# Mutating an antibody Fv against a DUF3757 protein

The surface covered by this antibody Fv was a patch of strands and loops on a DUF3757 domain-containing protein from Rhodobacterales, mixing acidic, basic and aromatic side chains. All structures and binding effects here came from computation, not experiment.

Target: MLALGLIAVSNSAFAAPPLTCEGYEPDWFLTLTETQAQIRFGRKTDFEIPQSNIAEGQENWPRAYTLIADFDTAIVLVNEVSCALAGREWPITAHVLTQRGQTPILLTGCCTVAE

Starting Fv: VH: QVQLTESGPGLVAPSQSLSITCTVSGFSLAKNILHWVRQPPGKGLEWLVVIDYDDSKDYNSALKSRLSISKDNSKSQVFLKMNSLQTDDTAMYYCARGMPMDYWGQGTTLTVSS VL: DIELTQSPATLSVTPGDSVSLSCRASQSVDIDLHWYQQKSHESPRLLIKYDPAPESGIPSRFSGSGSGTDFTLSINSVETEDFGMYFCQQSDDFPYTFGGGTKLEIK

HC and LC mark the binder's heavy and light chains, each numbered sequentially; residues without that label belong to the target.

## The heavy chain around Gly42

The first candidate combined HC p.Ile33Val and p.Tyr53Met. HC Ile33 had rested on Gly42, while HC Tyr53 lay against Phe41, Arg100 and Ile105 and hydrogen-bonded to Arg100. This binder was predicted to stick better than the starting design and became the current lead. Both replacements kept the packing, HC Ser56 gained a hydrogen bond to Arg43, and two polar links to Arg100 disappeared. Slimmer side chains may have fitted more comfortably, though neither was tested alone.

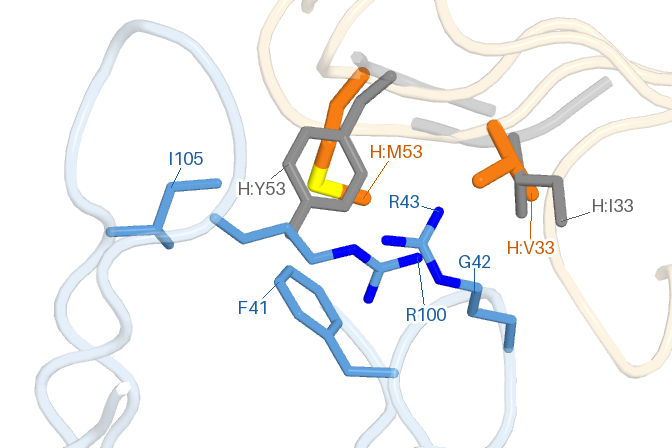
HC p.Ile33Val and p.Tyr53Met near Phe41, Gly42, Arg43, Arg100 and Ile105, with old side chains gray, new ones orange and target residues blue. In every panel, a dashed line is a polar contact in that particular model; the text counts only contacts that most of the models share.

HC p.Asp52Leu replaced an aspartate that formed salt bridges with Arg43 and Arg100. All told, the variant was predicted to bind more weakly than the current lead. Leucine leaned on Gly42 and Arg43, apparently too little compensation for the lost charge pairs.

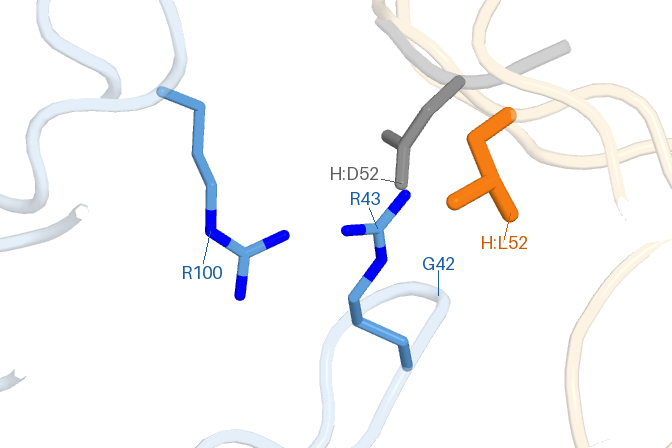
HC p.Asp52Leu beside Gly42, Arg43 and Arg100.

## The light chain at Arg40 and Lys44

LC p.Asp32Tyr changed a CDR-L1 residue that paired with both Arg40 and Lys44. The mutation was predicted to be highly detrimental to binding. Tyrosine contacted Phe29 and hydrogen-bonded to Arg40, but the binder shifted, and LC Asp30, Ile31 and Tyr50 lost their hold on Arg40. A neutral ring was probably a poor substitute for a carboxylate between two positive charges.

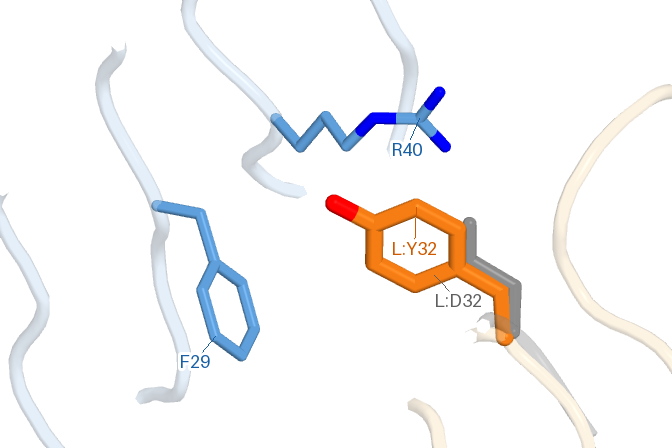
LC p.Asp32Tyr near Phe29 and Arg40, with the old binder superposed on the new pose.

LC p.Asp32Lys altered the same bridging aspartate, together with LC p.Glu55Tyr at a position without stable target contact. This binder was expected to stick far worse than the current lead. It could not be placed reliably on the target. Repulsion from Arg40 and Lys44 was a plausible cause, although the tyrosine may have contributed.

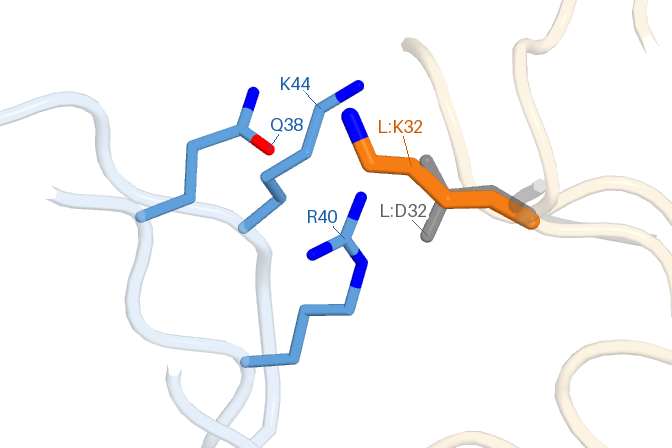
LC p.Asp32Lys near Gln38, Arg40 and Lys44, with the variant superposed on the earlier pose.

## CDR-H3 and the neighboring loops

HC p.Asp102Arg reversed a negative charge sitting close to Asp27. Overall, the variant bound more strongly in the model and became the current lead. Arginine packed against Tyr24 and paired with Asp27, as did HC Arg97 with the latter, while LC Lys49 switched from Asp27 to Glu22. Relief of repulsion and the added packing could both have helped.

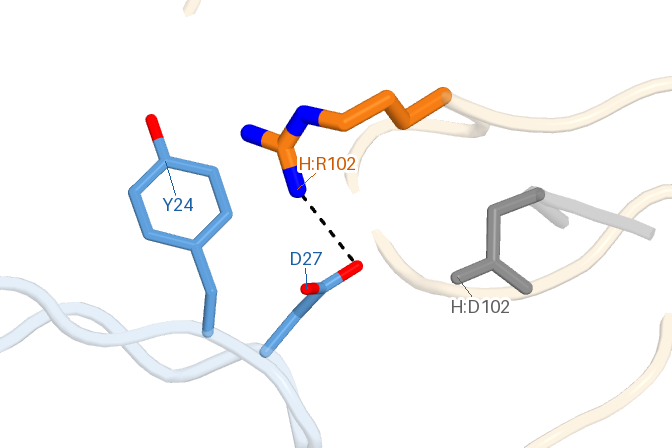
HC p.Asp102Arg beside Tyr24 and Asp27.

The next candidate joined HC p.Ser56Asp, where serine now only grazed Arg43, with LC p.Ala53Val, where alanine rested on Phe29. The pair was predicted to be roughly neutral and was not kept. Each replacement made much the same contact as before, and a regained salt bridge between HC Asp54 and Arg100 brought no evident benefit.

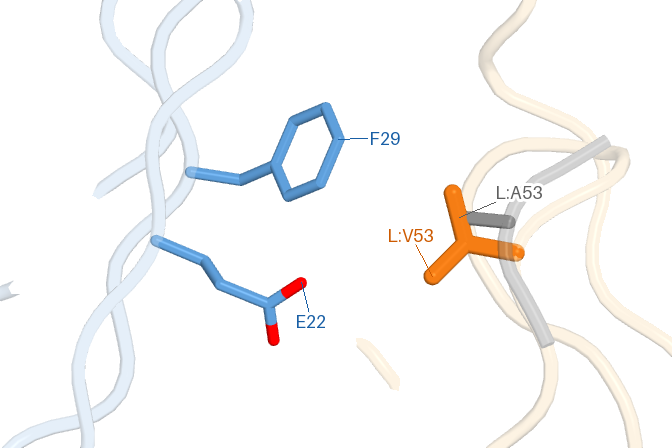
LC p.Ala53Val near Glu22 and Phe29.

HC p.Asp52Ser and LC p.Asp32Glu changed two aspartates, the first paired with Arg43 and Arg100, the second with Arg40 and Lys44. The binder bearing them was predicted to stick worse than the current lead. Serine made no lasting contact, glutamate reached only Arg40, and LC Asp92 also let go of Lys44. Either mutation could have been responsible, but preserving charge had not preserved the light chain's pairing.

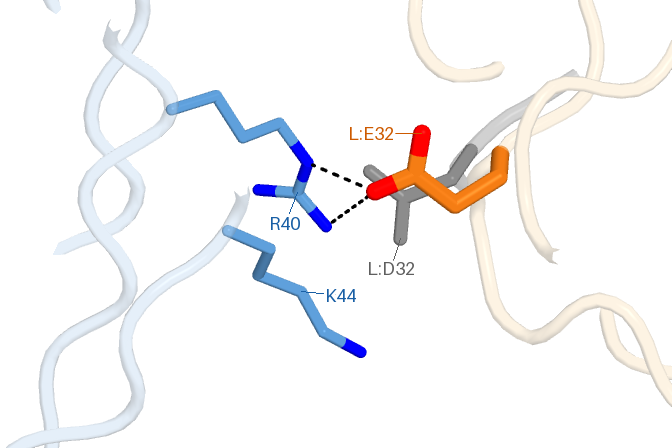
LC p.Asp32Glu beside Arg40 and Lys44.

HC p.Arg102Asp took away the arginine on Tyr24 and Asp27, while LC p.Asp30Ser replaced a residue skimming Gln38, Arg40 and Lys44. Taken together, the variant's computed binding was weaker. The LC serine only brushed Arg40. HC Asp102 again faced Asp27, and HC Arg97 lost its bridges to Glu25 and Asp27, suggesting that the restored acid was the problem.

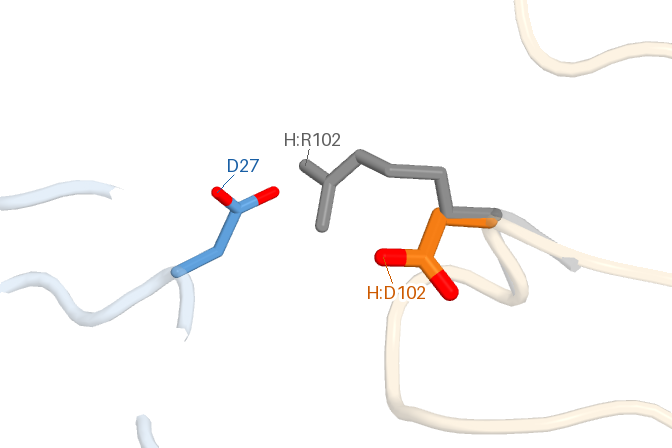
HC p.Arg102Asp near Asp27, with the old binder superposed on the new pose.

## From Pro26 to Arg43

One candidate carried HC p.Lys31Ile, p.Asp52Tyr and p.Met99Thr, plus LC p.Asp30Ser. HC Asp52 had bridged Arg43 and Arg100. The others made only glancing contacts: HC Lys31 with Pro26 and Phe41, HC Met99 with Gly42, and LC Asp30 with Gln38, Arg40 and Lys44. The set was predicted to benefit binding, and all four entered the current lead.

HC Ile31 settled on Pro26, HC Tyr52 covered Gly42 and Arg43, and HC Met53 gained contact with Gly42. HC Thr99 remained marginal, and LC Ser30 had no steady partner. Broader packing may have outweighed the lost salt bridges where leucine alone had not, but no single mutation could be credited.

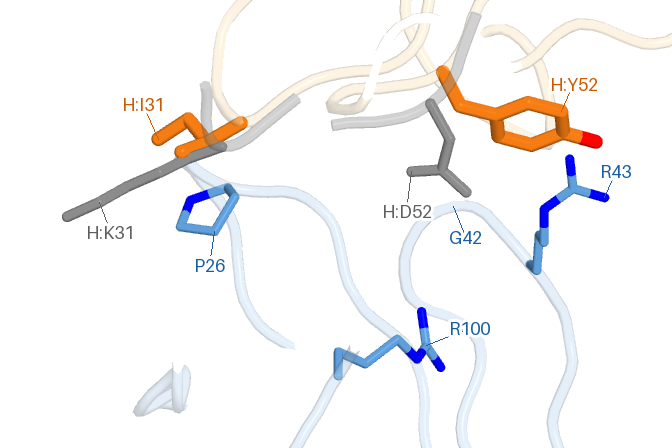
HC p.Asp52Tyr and p.Lys31Ile near Pro26, Gly42, Arg43 and Arg100.

## CDR-H2, CDR-H3 and CDR-L2

HC p.Arg102Asp was then tried alone, replacing the arginine that contacted Tyr24 and Asp27. This binder was expected to stick worse than the current lead. The aspartate sat near Asp27, and LC Ser56 lost its hydrogen bond to the Ala86 backbone, consistent with this acidic patch disfavoring another acid.

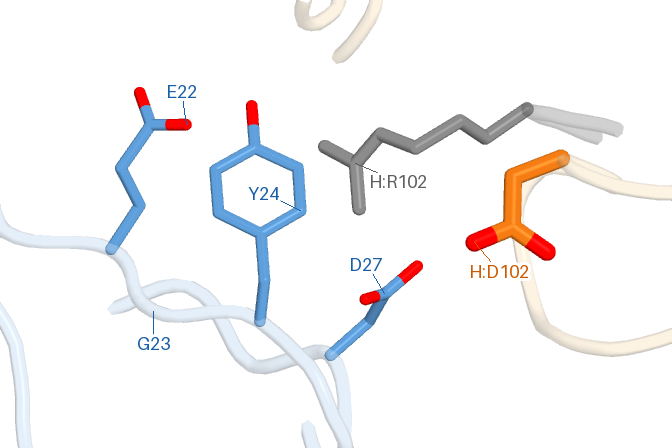
HC p.Arg102Asp near Glu22, Gly23, Tyr24 and Asp27.

HC p.Ser56Asp came next with LC p.Pro54Leu. The serine had hydrogen-bonded to Arg43, and the proline had scarcely reached Arg88. All told, predicted binding was much weaker. The aspartate gained a salt bridge with Arg43 and the leucine stayed peripheral, so the contacts did not explain the drop.

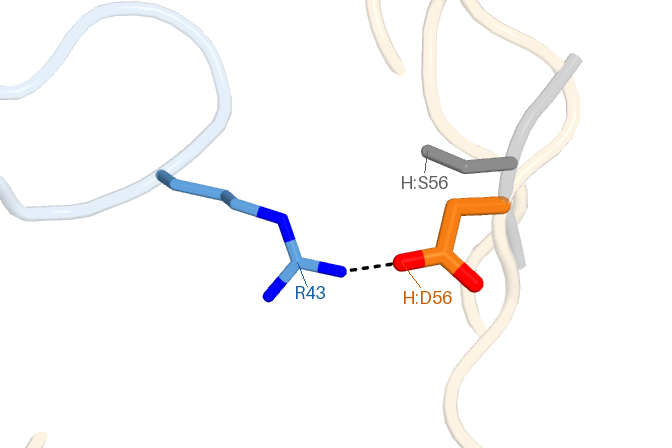
HC p.Ser56Asp beside Arg43.

Another candidate combined HC p.Met53Phe and p.Arg102Asp with LC p.Pro54Leu and p.Glu55Ile. HC Met53 had covered Phe41 and Gly42, HC Arg102 had held Tyr24 and Asp27, LC Pro54 had grazed Arg88, and LC Glu55 had sat near the like-charged Glu22. The combination was predicted to be very detrimental. HC Phe53 traded Gly42 for Arg100, the LC replacements touched little, and the bridges from HC Asp58 to Arg43 and HC Arg97 to Asp27 broke. Repulsion at HC Asp102 probably accounted for part of the loss.

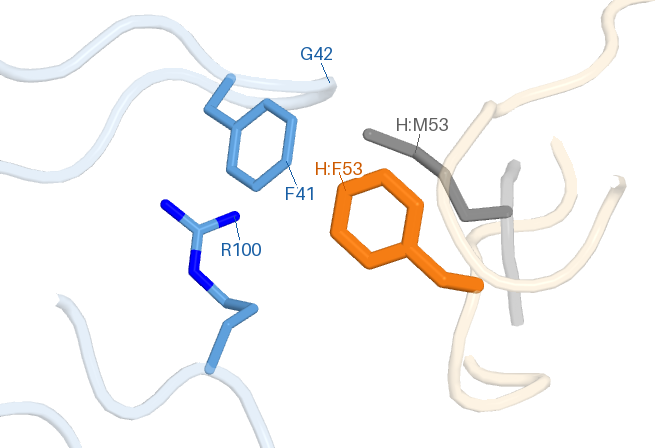
HC p.Met53Phe near Phe41, Gly42 and Arg100.

HC p.Ser56Asp and p.Arg102Asp together replaced the serine bonded to Arg43 and the arginine on Tyr24 and Asp27. The modelled binder stuck far worse than the current lead. Although HC Asp56 paired with Arg43, the pose moved, separating HC Arg97 from Asp27 and LC Lys49 from Glu22. The drop exceeded that for HC p.Arg102Asp alone, suggesting that HC Asp56 added a cost here.

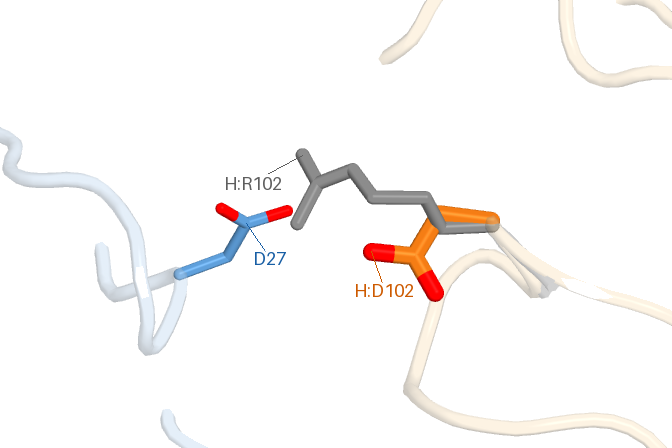
HC p.Arg102Asp near Asp27, with the old binder overlaid on the new pose.

LC p.Asp51Ala and p.Pro54Leu changed an aspartate with no regular partner and the proline at the edge of Arg88. On balance, the variant was predicted to bind about the same and was not adopted. Neither replacement gained contacts, and LC Ile31 came off Arg40. This tolerance hinted that HC Asp56, more than LC Leu54, had caused their earlier joint loss.

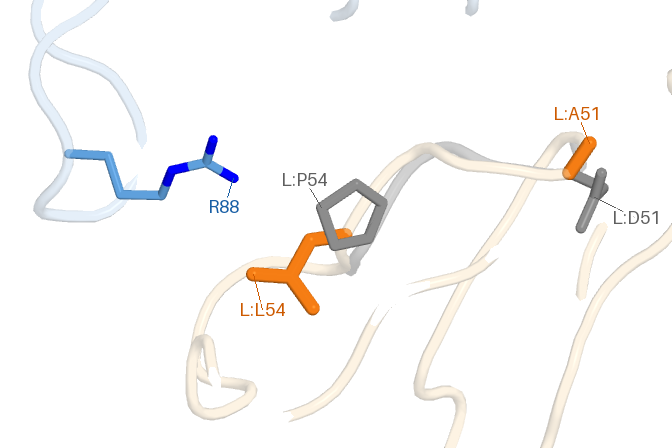
LC p.Asp51Ala and p.Pro54Leu, shown with Arg88.

HC p.Arg102Leu put an uncharged side chain in place of the arginine touching Tyr24 and Asp27. It was predicted to be about neutral for binding, and the current lead stayed. Leucine still packed on Tyr24, which also gained contacts from LC Lys49 and Glu55. The salt bridge thus seemed dispensable, with packing and the absence of an acid likely mattering more.

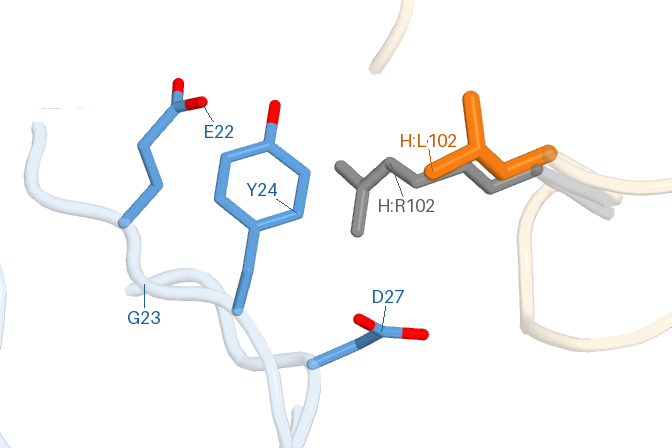
HC p.Arg102Leu near Glu22, Gly23, Tyr24 and Asp27.

HC p.Ser56Asp and p.Arg102Asp were also combined with LC p.Glu55Ile and p.Phe94Leu. The old HC residues had engaged Arg43 and the Tyr24/Asp27 pair, respectively; LC Glu55 had neighbored Glu22, and LC Phe94 had lacked a consistent contact. This binder was predicted to stick worse than the current lead. HC Asp56 bridged Arg43, HC Asp102 faced Asp27, and the pose shifted, probably reflecting the same charge conflict. Neither new LC residue engaged the target, leaving it unclear why the loss was smaller than with the HC pair alone.

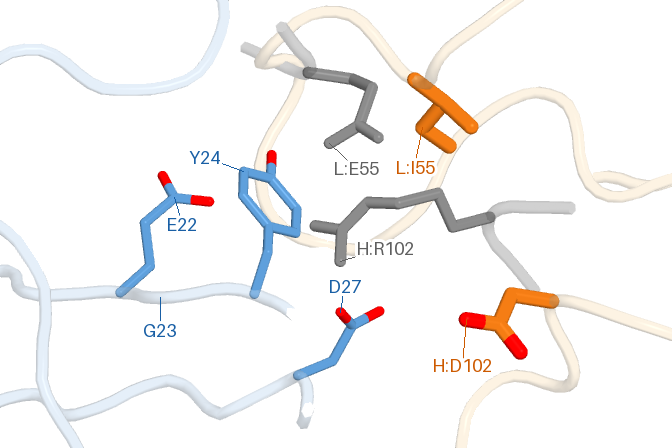
HC p.Arg102Asp and LC p.Glu55Ile near Glu22, Gly23, Tyr24 and Asp27.

## The interface as a whole

The best design carried HC p.Lys31Ile, p.Ile33Val, p.Asp52Tyr, p.Tyr53Met, p.Met99Thr and p.Asp102Arg, plus LC p.Asp30Ser. It was predicted to bind far better than the starting Fv, with a confidently modelled interface.

Final Fv: VH: QVQLTESGPGLVAPSQSLSITCTVSGFSLAINVLHWVRQPPGKGLEWLVVIYMDDSKDYNSALKSRLSISKDNSKSQVFLKMNSLQTDDTAMYYCARGTPMRYWGQGTTLTVSS VL: DIELTQSPATLSVTPGDSVSLSCRASQSVSIDLHWYQQKSHESPRLLIKYDPAPESGIPSRFSGSGSGTDFTLSINSVETEDFGMYFCQQSDDFPYTFGGGTKLEIK

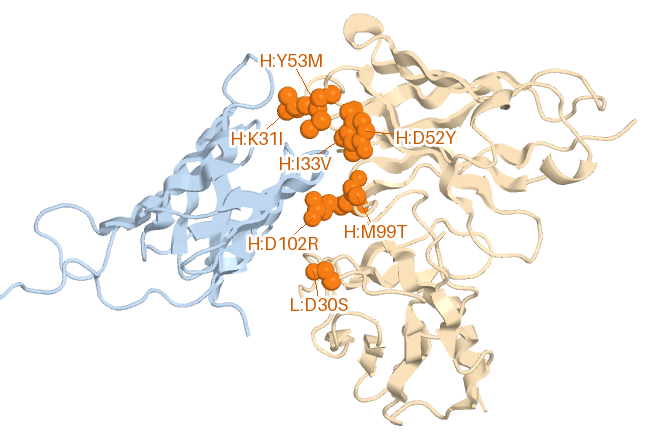
The final complex, with the target pale blue, the binder pale orange and side chains that differ from the start as orange spheres.

The predictions favored aspartate at LC 32, joined by LC Asp92, against the basic Arg40/Lys44 patch. Beside Tyr24 and Asp27, they favored arginine or leucine at HC 102, with HC Arg97 and LC Lys49 answering the nearby acids. From Pro26 to Arg43, they favored the combined packing of HC Ile31, Tyr52 and Met53, with HC Ser56 and Asp58 as polar partners for Arg43. LC Tyr50 and Ala53 covered Phe29.

The changes to avoid were aspartate at HC 102, replacing LC Asp32, leucine alone at HC 52 and, less certainly, aspartate at HC 56, where a new salt bridge did not translate into better predicted binding.